# Antibody substitutions against a PsbP domain protein

A phenylalanine in one of the target's helices marks this binding site, amid aliphatic side chains from nearby strands and loops and a scattering of charged residues. The target is the PsbP C-terminal domain-containing protein of Selaginella moellendorffii, and the binder is an antibody Fv.

Target sequence: MFSHKKTRVKVLAADVKSPASLHLVPYEDERNGFAFSRPEEWTKVDKYGATVLFEDPTKKSNSVGVVVSPVRISSLEEFGSPQEVAIKLMEAERKKPSTNAVELVSIDSRRMLIPGGASATVYEIEYKLDSTRGMKRVYSGVTIASRKLFIINVAVAEGANDTIDQETESALKCLVSSLRVT

Starting antibody: VH: QVQLVQSGAEVKKPGSSVKVSCKASGGTLSVYFFGWVRQAPGQGLEWVGSVIASDGDTNYARKFQGRVTITADKSSNIAYMELTSLRFEDTAVYYCARVSPTFSGDGFTIQPSYMDVWGQGTTVTVSS VL: QSALTQPPSASGSPGQSVTISCTGTYNDVGDFDSVSWYQQHAGKVPKLMIFEDSTRSSGVPDRFSGSKSGNTASLTVSGLQAEDEADYYCSSYIESLDELVFGGGTKLTVL

Modelled complex:
């Protein structure tokens, strides 16, 4: 595992790597008005209608992606409470043919500064996904700003013990929380 | 615990107008998305249209386009539906409802979906 | 083009199961994405029973269930009780019309 600016170089500490010890680099989409941090090692792919999607080339079930869509409402609170939005997000996941089951793990809410000095609410939702391709953990960030819906999704495969090591989980949560509206 | 309370019954002549109100109260959050549904005697439910309270954005069923105006006063959390050029077939119970949006089937846009809170209905009778 | 078709009536005896169908006509993928079901007793206000195809509204007994496959959604009432006698409506947002649309309704009779 190699590091660039913000991430420490691996060393004797990780199993394989901590391949989990990711070097995060910025990604910016000026046209669609967002930016986030993504793993340098993951490759950009054009799949699933995502505005942008990066996949781990060594394990394609690991991904981070952003979808941007215009909407008629101006704030996330108009869409629902954190609990209501989590339910709606998981119901959208349940409708996919590949989904066997979805289980909520946690919900958080925070504020994000946006251009012009205003702020927007972000709901951060974690759930387990039982899919036909295996078990996954999903970390989602949802926000509405400038009449656009922004969703960042980070998905990773879970091992047989239903565990994700602490260092990897922290890195994945950093990806979600790195979403900015520009 | 949100409740929607509508204005009382109206009797109107053909060619006139009616304006029905719907006040949201009793919840911890304002109602931001109001819909209107009508039901003629012995008939089914029919969508009339909706308004988003925060900016007055409206959607009207094509059948009512040009005759209906739906508004909302976000400070009082009251929505209004006005129907003009009334006809005998406009005789119906008019319901307001809180509309809840959801994700689209592709999962990444938002659309109107269901009505989880309903007002008691307002009977509008059009007769000579 | 975009109609939600329900049978006008359905019936069953107490304790049996009854399924009410709601069939949509599609112009584009996604026009029948999320179906909701409403119960209306005679002279009463409609009540949301099922939303997002299969999710029960708060307080709705688990003997009410919803499903959707292709262009057809279904409401199933199992363990039928006399109080289930009512009109049932499906509804969905139709993207090509940019409208919520209701089915024509099904009168459920408990024999």
């Amino acid at each position: 595992m190699f590091s660039h600016k913000k991430t420490r170089v691996k060393v004797l500490a990780a199993d394989v790597k901590s391949p989990a010890s990711l070097h995060l680099v910025p990604y910016e989409d000026e046209r669609n008005g967002f930016a986030f941090s993504r793993p340098e090692e993951w490759t950009k792919v054009d799949k699933y209608g995502a505005t942008v999607l990066f996949e781990d080339p060594t394990k394609k079930s690991n991904s981070v992606g952003v979808v941007v869509s215009p909407v008629r409402i101006s704030s996330l609170e108009e869409f629902g409470s954190p609990q209501e939005v989590a339910i709606k997000l998981m119901e959208a996941e349940r409708k996919k043919p590949s989904t066997n089951a979805v289980e909520l793990v946690s919900i958080d809410s925070r504020r994000m500064l946006i251009p012009g000095g205003a702020s927007a609410t972000v709901y951060e939702i974690e759930y387990k996904l039982d899919s036909t391709r295996g078990m996954k953990r999903v970390y989602s960030g949802v926000t509405i700003a400038s009449r656009k819906l922004f969703i960042i999704n980070v998905a990773v495969a879970e091992g047989a013990n239903d565990t994700i090591d602490q260092e990897t989980e922290s890195a994945l949560k950093c990806l979600v929380s790195s979403l900015r509206v520009t | 615990q949100v409740q929607l309370v509508q204005s009382g019954a109206e009797v109107k002549k053909p060619g006139s107008s009616v304006k029905v109100s719907c006040k949201a109260s009793g919840g911890t959050l304002s109602v931001y998305f109001f819909g209107w549904v009508r039901q003629a005697p012995g008939q089914g439910l029919e969508w009339v249209g909706s308004v988003i309270a925060s900016d007055g954005d409206t959607n009207y069923a094509r059948k009512f386009q040009g005759r209906v105006t739906i508004t909302a006063d976000k400070s009082s959390n009251i929505a209004y539906m006005e129907l003009t050029s009334l006809r005998f077939e406009d005789t119906a119970v008019y319901y307001c409802a809180r509309v809840s949006p959801t994700f689209s089937g592709d999962g990444f846009t938002i659309q109107p979906s269901y009505m989880d809170v309903w007002g008691q209905g307002t009977t509008v009778t059009v007769s000579s | 083009q975009s109609a939600l078709t329900q049978p006008p009536s359905a019936s069953g005896s107490p304790g049996q199961s009854v399924t009410i169908s709601c069939t949509g006509t599609y112009n584009d993928v996604g026009d029948f994405d999320s179906v909701s079901w409403y119960q209306q007793h005679a002279g009463k206000v409609p009540k949301l029973m099922i939303f997002e195809d299969s999710t029960r509204s708060s307080g709705v007994p688990d003997r009410f269930s919803g499903s959707k496959s292709g262009n057809t959604a279904s409401l199933t009432v199992s363990g039928l009780q006399a109080e289930d006698e009512a009109d049932y409506y499906c509804s969905s947002y139709i993207e090509s019309l940019d409208e919520l649309v209701f089915g024509g309704g099904t009168k459920l009779t408990v024999l």

All structures and binding outcomes here are computed, not measured. HC and LC mark the antibody's heavy and light chains, each numbered sequentially, and unmarked residues belong to the target. Each variant is made from and compared with the running best, initially the starting antibody.

1. What happens with aspartate in place of HC Thr102, leucine in place of HC Phe108 and histidine in place of LC Asp98? The variant is predicted to bind much more weakly. HC Phe108 had packed against Val67 and Ile151, LC Asp98 had paired with Arg72, and HC Thr102 had grazed Phe79 and Lys88. No reliable pose emerges, and the substitutions cannot be judged separately.

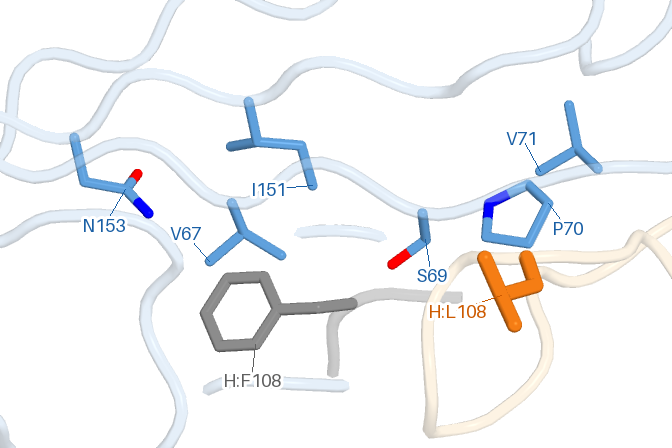
Leucine in place of HC Phe108, overlaid on the earlier pose near Val67, Ser69 and Ile151, with the old side chain gray, the new one orange and target residues blue. These views use one predicted model apiece and draw its polar contacts as dashes; the discussion ignores those that don't recur across predictions.

2. How about tryptophan in place of HC Phe103, proline in place of HC Phe108 and glutamine in place of LC Asp98? A far weaker binder is expected, again with uncertain placement. HC Phe103 had nestled among Phe79, Lys88, Leu89, Leu149 and Ile151. Tryptophan may crowd them, proline restricts the loop, and glutamine cannot form the salt bridge to Arg72.

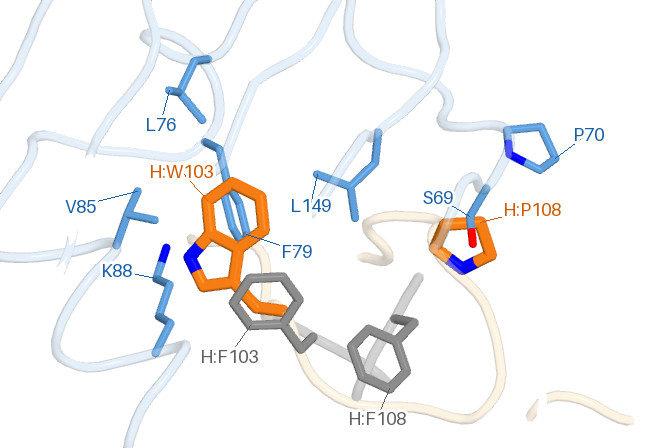
Tryptophan at HC 103 and proline at HC 108, overlaid on the earlier pose near Ser69, Phe79 and Lys88.

3. What follows from serine in place of HC Asp57, isoleucine in place of HC Phe103 and leucine in place of HC Ile110? Together they are predicted to diminish binding. HC Asp57 had only brushed Arg72, whereas HC Ile110 had rested on Val71, Phe79 and Leu149. Both hydrophobic positions stay hydrophobic, so shape may matter, though no dependable pose confirms it.

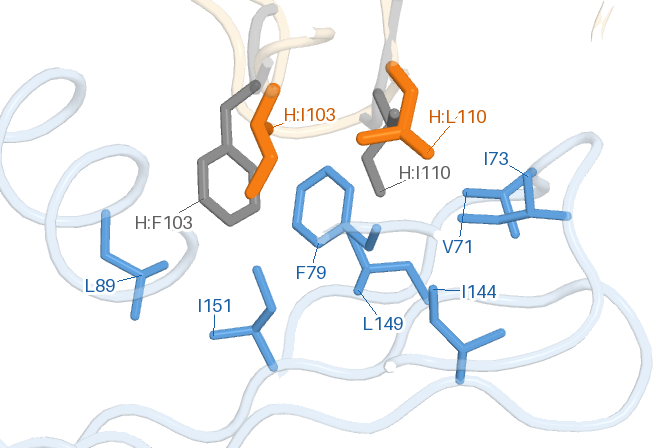
Isoleucine at HC 103 and leucine at HC 110, with Val71, Phe79 and Leu149.

4. And glycine in place of HC Asp55, methionine in place of HC Phe103 and lysine in place of HC Tyr114? Predicted binding is much weaker, and the pose unresolved. Glycine forfeits a salt bridge to Arg147, methionine lacks the flat ring, and lysine puts positive charge where tyrosine had skimmed Lys88. Any of these could contribute.

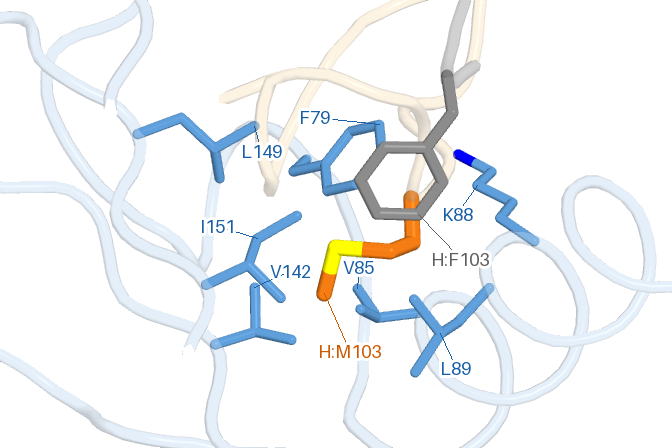
Methionine at HC 103, overlaid on the earlier pose near Phe79, Lys88 and Leu89.

5. What does asparagine in place of HC Thr28 do? This variant is expected to be a weaker binder. The threonine had no lasting contact and the new pose is uncertain, so contacts offer no explanation.

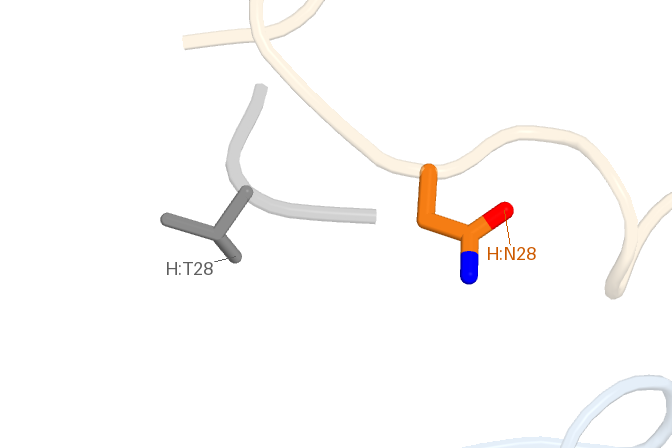
Asparagine at HC 28, with no target residue close enough to draw.

6. How does the antibody fare with phenylalanine in place of HC Asp55, aspartate in place of HC Asn59 and isoleucine in place of HC Phe108? It is predicted to bind far more weakly, with no trustworthy pose. The charge pairing with Arg147 is removed and the side chain against Val67 and Ile151 shrinks, while HC Asn59 had no stable contact to lose. Their separate effects are unknown.

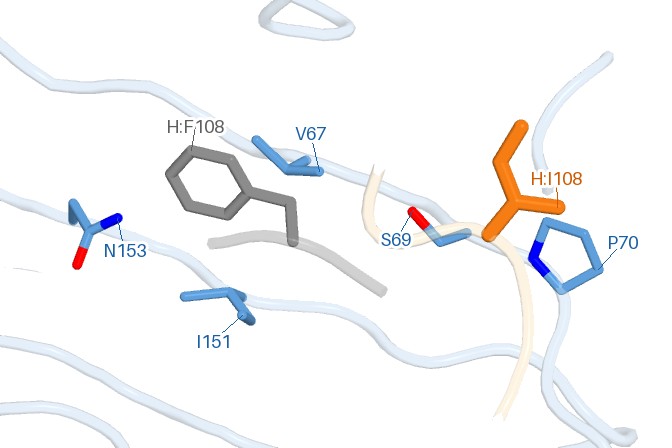
Isoleucine at HC 108, overlaid on the earlier pose near Val67, Ser69 and Ile151.

7. What about glycine in place of HC Phe108, alone? It is predicted to diminish binding sharply and leaves the pose in doubt. Glycine has no side chain to cover Val67 and Ile151, and its flexibility may loosen the backbone hydrogen bond to Ser69.

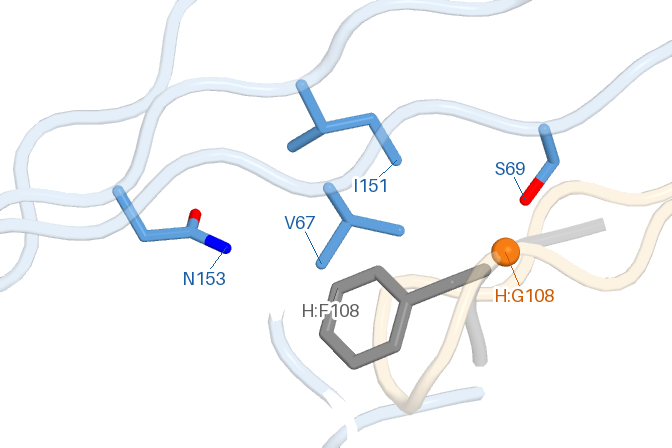
Glycine at HC 108, overlaid on the earlier pose near Val67, Ser69 and Ile151.

8. What comes of tryptophan in place of HC Ile110? The variant is expected to be a much weaker binder. No convincing pose is found, but the space isoleucine filled among Val71, Phe79 and Leu149 is plausibly too small for an indole ring.

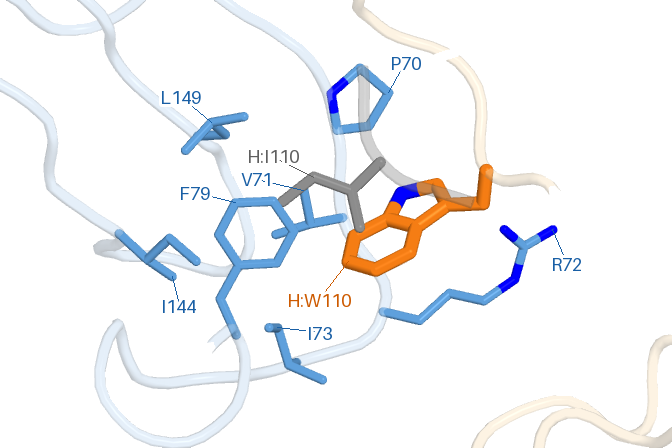
Tryptophan at HC 110, with Val71, Phe79 and Leu149.

9. What comes of tryptophan in place of HC Pro101? This variant is predicted to bind much more tightly and becomes the running best. Tryptophan keeps proline's packing on Phe79 and the backbone hydrogen bond to Lys88, and also reaches Arg72 and Ile73. Its broad ring probably covers surface that proline left open. Neighbors adjust: HC Ile110 gains Ile73, HC Phe108 gains Gly49, HC Val31 takes over from HC Tyr32 against Glu78, and HC Phe103 leaves Leu149.

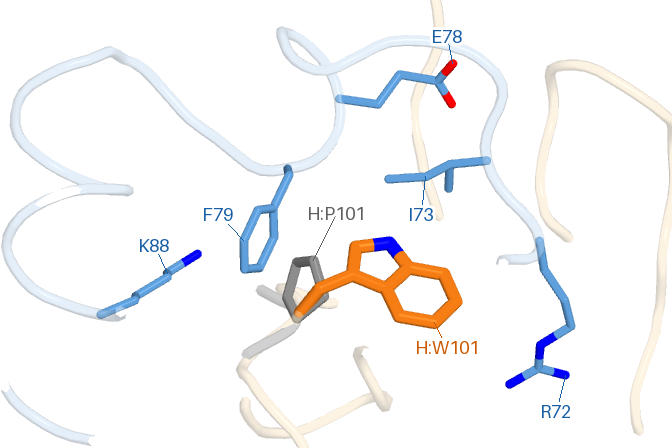
Tryptophan at HC 101, with Arg72, Ile73, Phe79 and Lys88.

10. With HC Trp101 present, what is the effect of arginine in place of HC Ser30, asparagine in place of HC Asp55 and leucine in place of HC Phe108? The combination is predicted to boost binding, and all three are carried forward. HC Asn55 trades the Arg147 salt bridge for a hydrogen bond to the Arg72 backbone, which suits a neutral amide. HC Leu108 preserves the contacts with Gly49, Val67 and Ser69, and HC Arg30 makes no steady contact. Nearby, HC Ile52 gains Ile73 and HC Ser54 hydrogen-bonds to Glu78, while HC Leu29 leaves Glu77. No single substitution can be credited, but leucine, also present in variant 1, is evidently acceptable here.

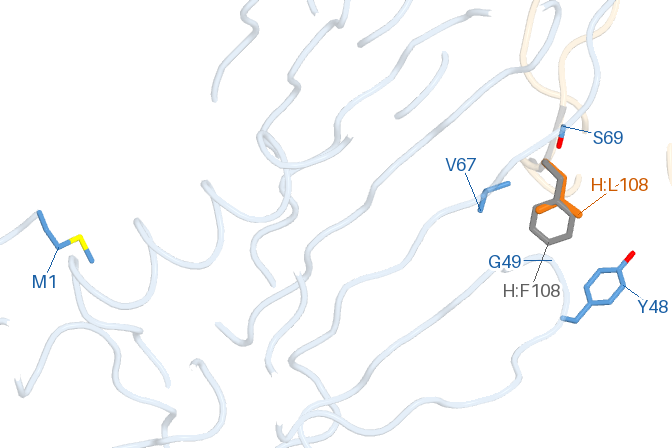
Leucine at HC 108, with Gly49, Val67 and Ser69.

11. What does histidine in place of HC Phe33 do? Predicted binding is about the same, so the running best stands. Neither ring touches the target consistently. New hydrogen bonds from HC Ser54 and HC Asn55 to Ser74 may offset the loss of the HC Asp57 salt bridge to Arg72, the HC Thr109 hydrogen bond to Pro70 and HC Phe103's contact with Ile151.

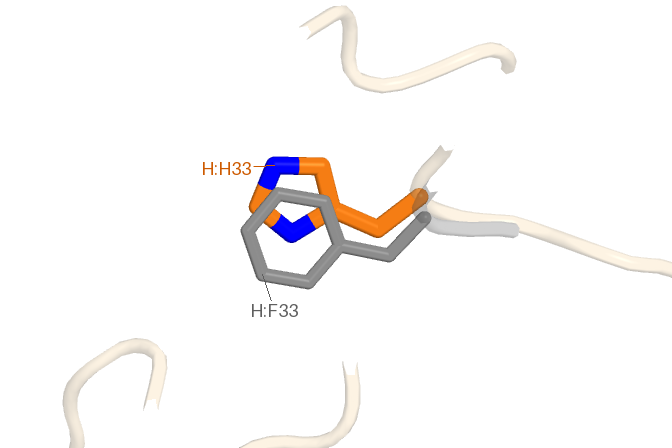
Histidine at HC 33, with no target residue close enough to draw.

12. How about isoleucine in place of HC Leu108? The variant is expected to bind about as tightly and is not adopted. Packing on Gly49 and Val67 and the backbone bond to Ser69 persist, suggesting that this spot accepts either branching pattern.

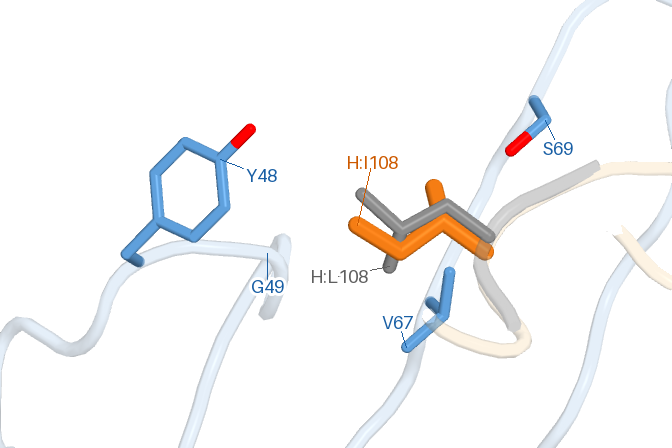
Isoleucine at HC 108, with Gly49, Val67 and Ser69.

13. What follows from serine in place of HC Val31, phenylalanine in place of HC Tyr32 and asparagine in place of LC Thr55? They leave predicted binding essentially unchanged and are not kept. Contact with Glu78 passes from HC 32 to HC 31, a faint touch on Glu91 disappears, and LC Glu52 settles against Lys88. These look like even exchanges.

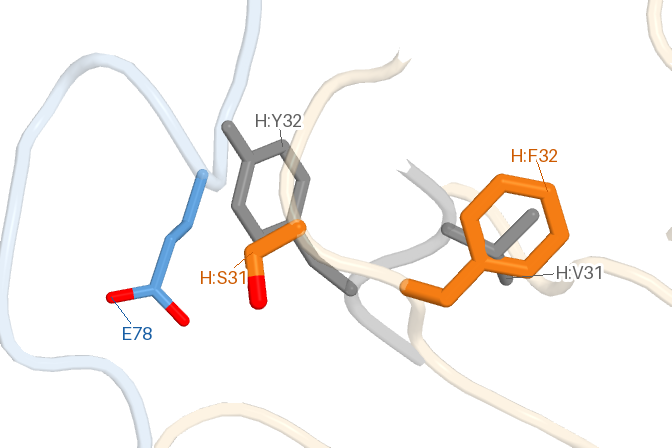
Serine at HC 31 and phenylalanine at HC 32 near Glu78, with the old binder overlaid on the new pose.

14. What about phenylalanine in place of HC Thr102? A much weaker binder is expected. Threonine had lightly touched Phe79 and Lys88, and the ring merely grazes Phe79. Meanwhile, HC Asp57 loses Arg72 and HC Thr109 loses the Pro70 backbone, suggesting that the bulk disturbs the surrounding loops without adding useful packing.

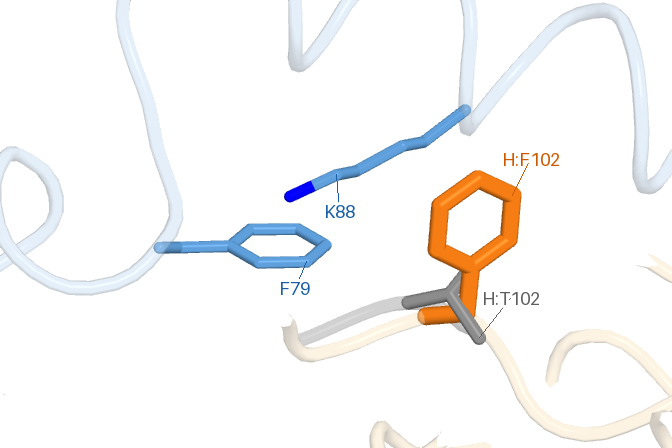
Phenylalanine at HC 102, with Phe79 and Lys88.

15. What happens with glutamine in place of HC Ile52, tyrosine in place of HC Trp101 and phenylalanine in place of HC Gly107? The variant is predicted to bind far more weakly. HC Gln52 exchanges packing on Arg72 and Ile73 for hydrogen bonds to Ser74 and Glu78. HC Tyr101 retains Ile73, Phe79 and Lys88 but misses Arg72, as do HC Asn55 and HC Asp57. HC Phe107 reaches Ala92 and Lys96, where glycine had just brushed Ile151. The loss around Arg72 may outweigh the new contacts, though no one substitution is isolated.

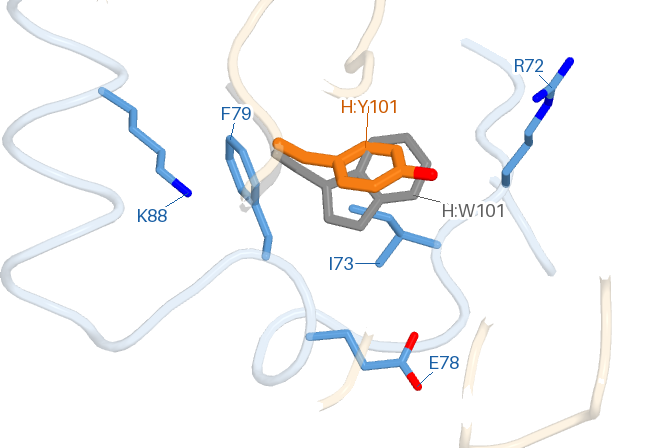
Tyrosine at HC 101, with Arg72, Ile73 and Phe79.

16. What does arginine in place of LC Glu52 do? It is predicted to diminish binding greatly. Glutamate had lain loosely by Lys88 and Glu91, and arginine packs on Glu91 without forming a salt bridge. The charge reversal is probably unwelcome on a helix bearing Lys88 and Lys95.

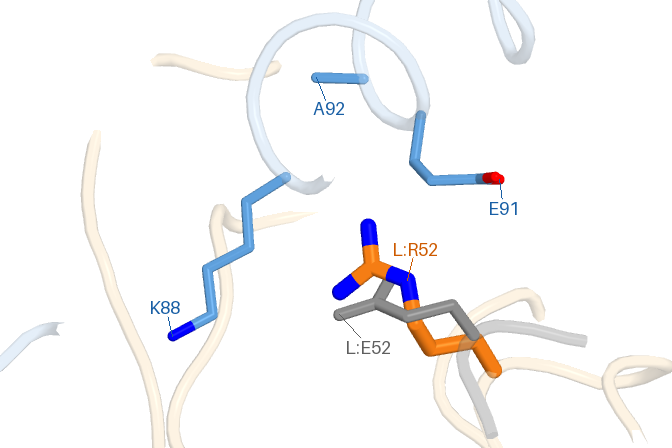
Arginine at LC 52, with Lys88, Glu91 and Ala92.

The best design overall is variant 10, carrying HC Arg30, Asn55, Trp101 and Leu108. It has a confidently modelled interface and is predicted to bind much more tightly than the starting antibody.

Final antibody: VH: QVQLVQSGAEVKKPGSSVKVSCKASGGTLRVYFFGWVRQAPGQGLEWVGSVIASNGDTNYARKFQGRVTITADKSSNIAYMELTSLRFEDTAVYYCARVSWTFSGDGLTIQPSYMDVWGQGTTVTVSS VL: QSALTQPPSASGSPGQSVTISCTGTYNDVGDFDSVSWYQQHAGKVPKLMIFEDSTRSSGVPDRFSGSKSGNTASLTVSGLQAEDEADYYCSSYIESLDELVFGGGTKLTVL

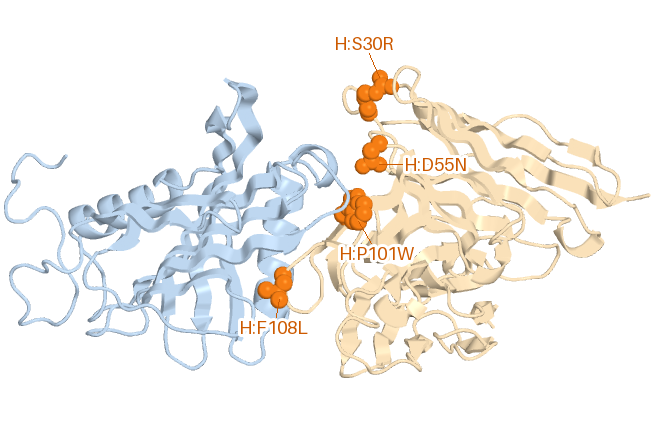
The whole final complex, with the target pale blue, the binder pale orange and side chains that differ from the start as orange spheres.

Against this target, the predictions favor hydrophobic coverage of Phe79 and its neighbors by the third HC loop. That means tryptophan at HC 101 reaching Arg72 and Ile73, isoleucine at HC 110, and a hydrophobic side chain such as leucine or isoleucine at HC 108 over Gly49 and Val67. Phenylalanine remains the choice at HC 103, although its alternatives appear only in combinations. Around this core, the favored design engages Arg72 through HC Ile52, Asn55 and Asp57, and forms hydrogen bonds with Ser69, Pro70, Glu78, Lys88 and Lys95. The predictions argue against large rings at HC 102 and HC 110, glycine at HC 108, asparagine at HC 28 and arginine at LC 52.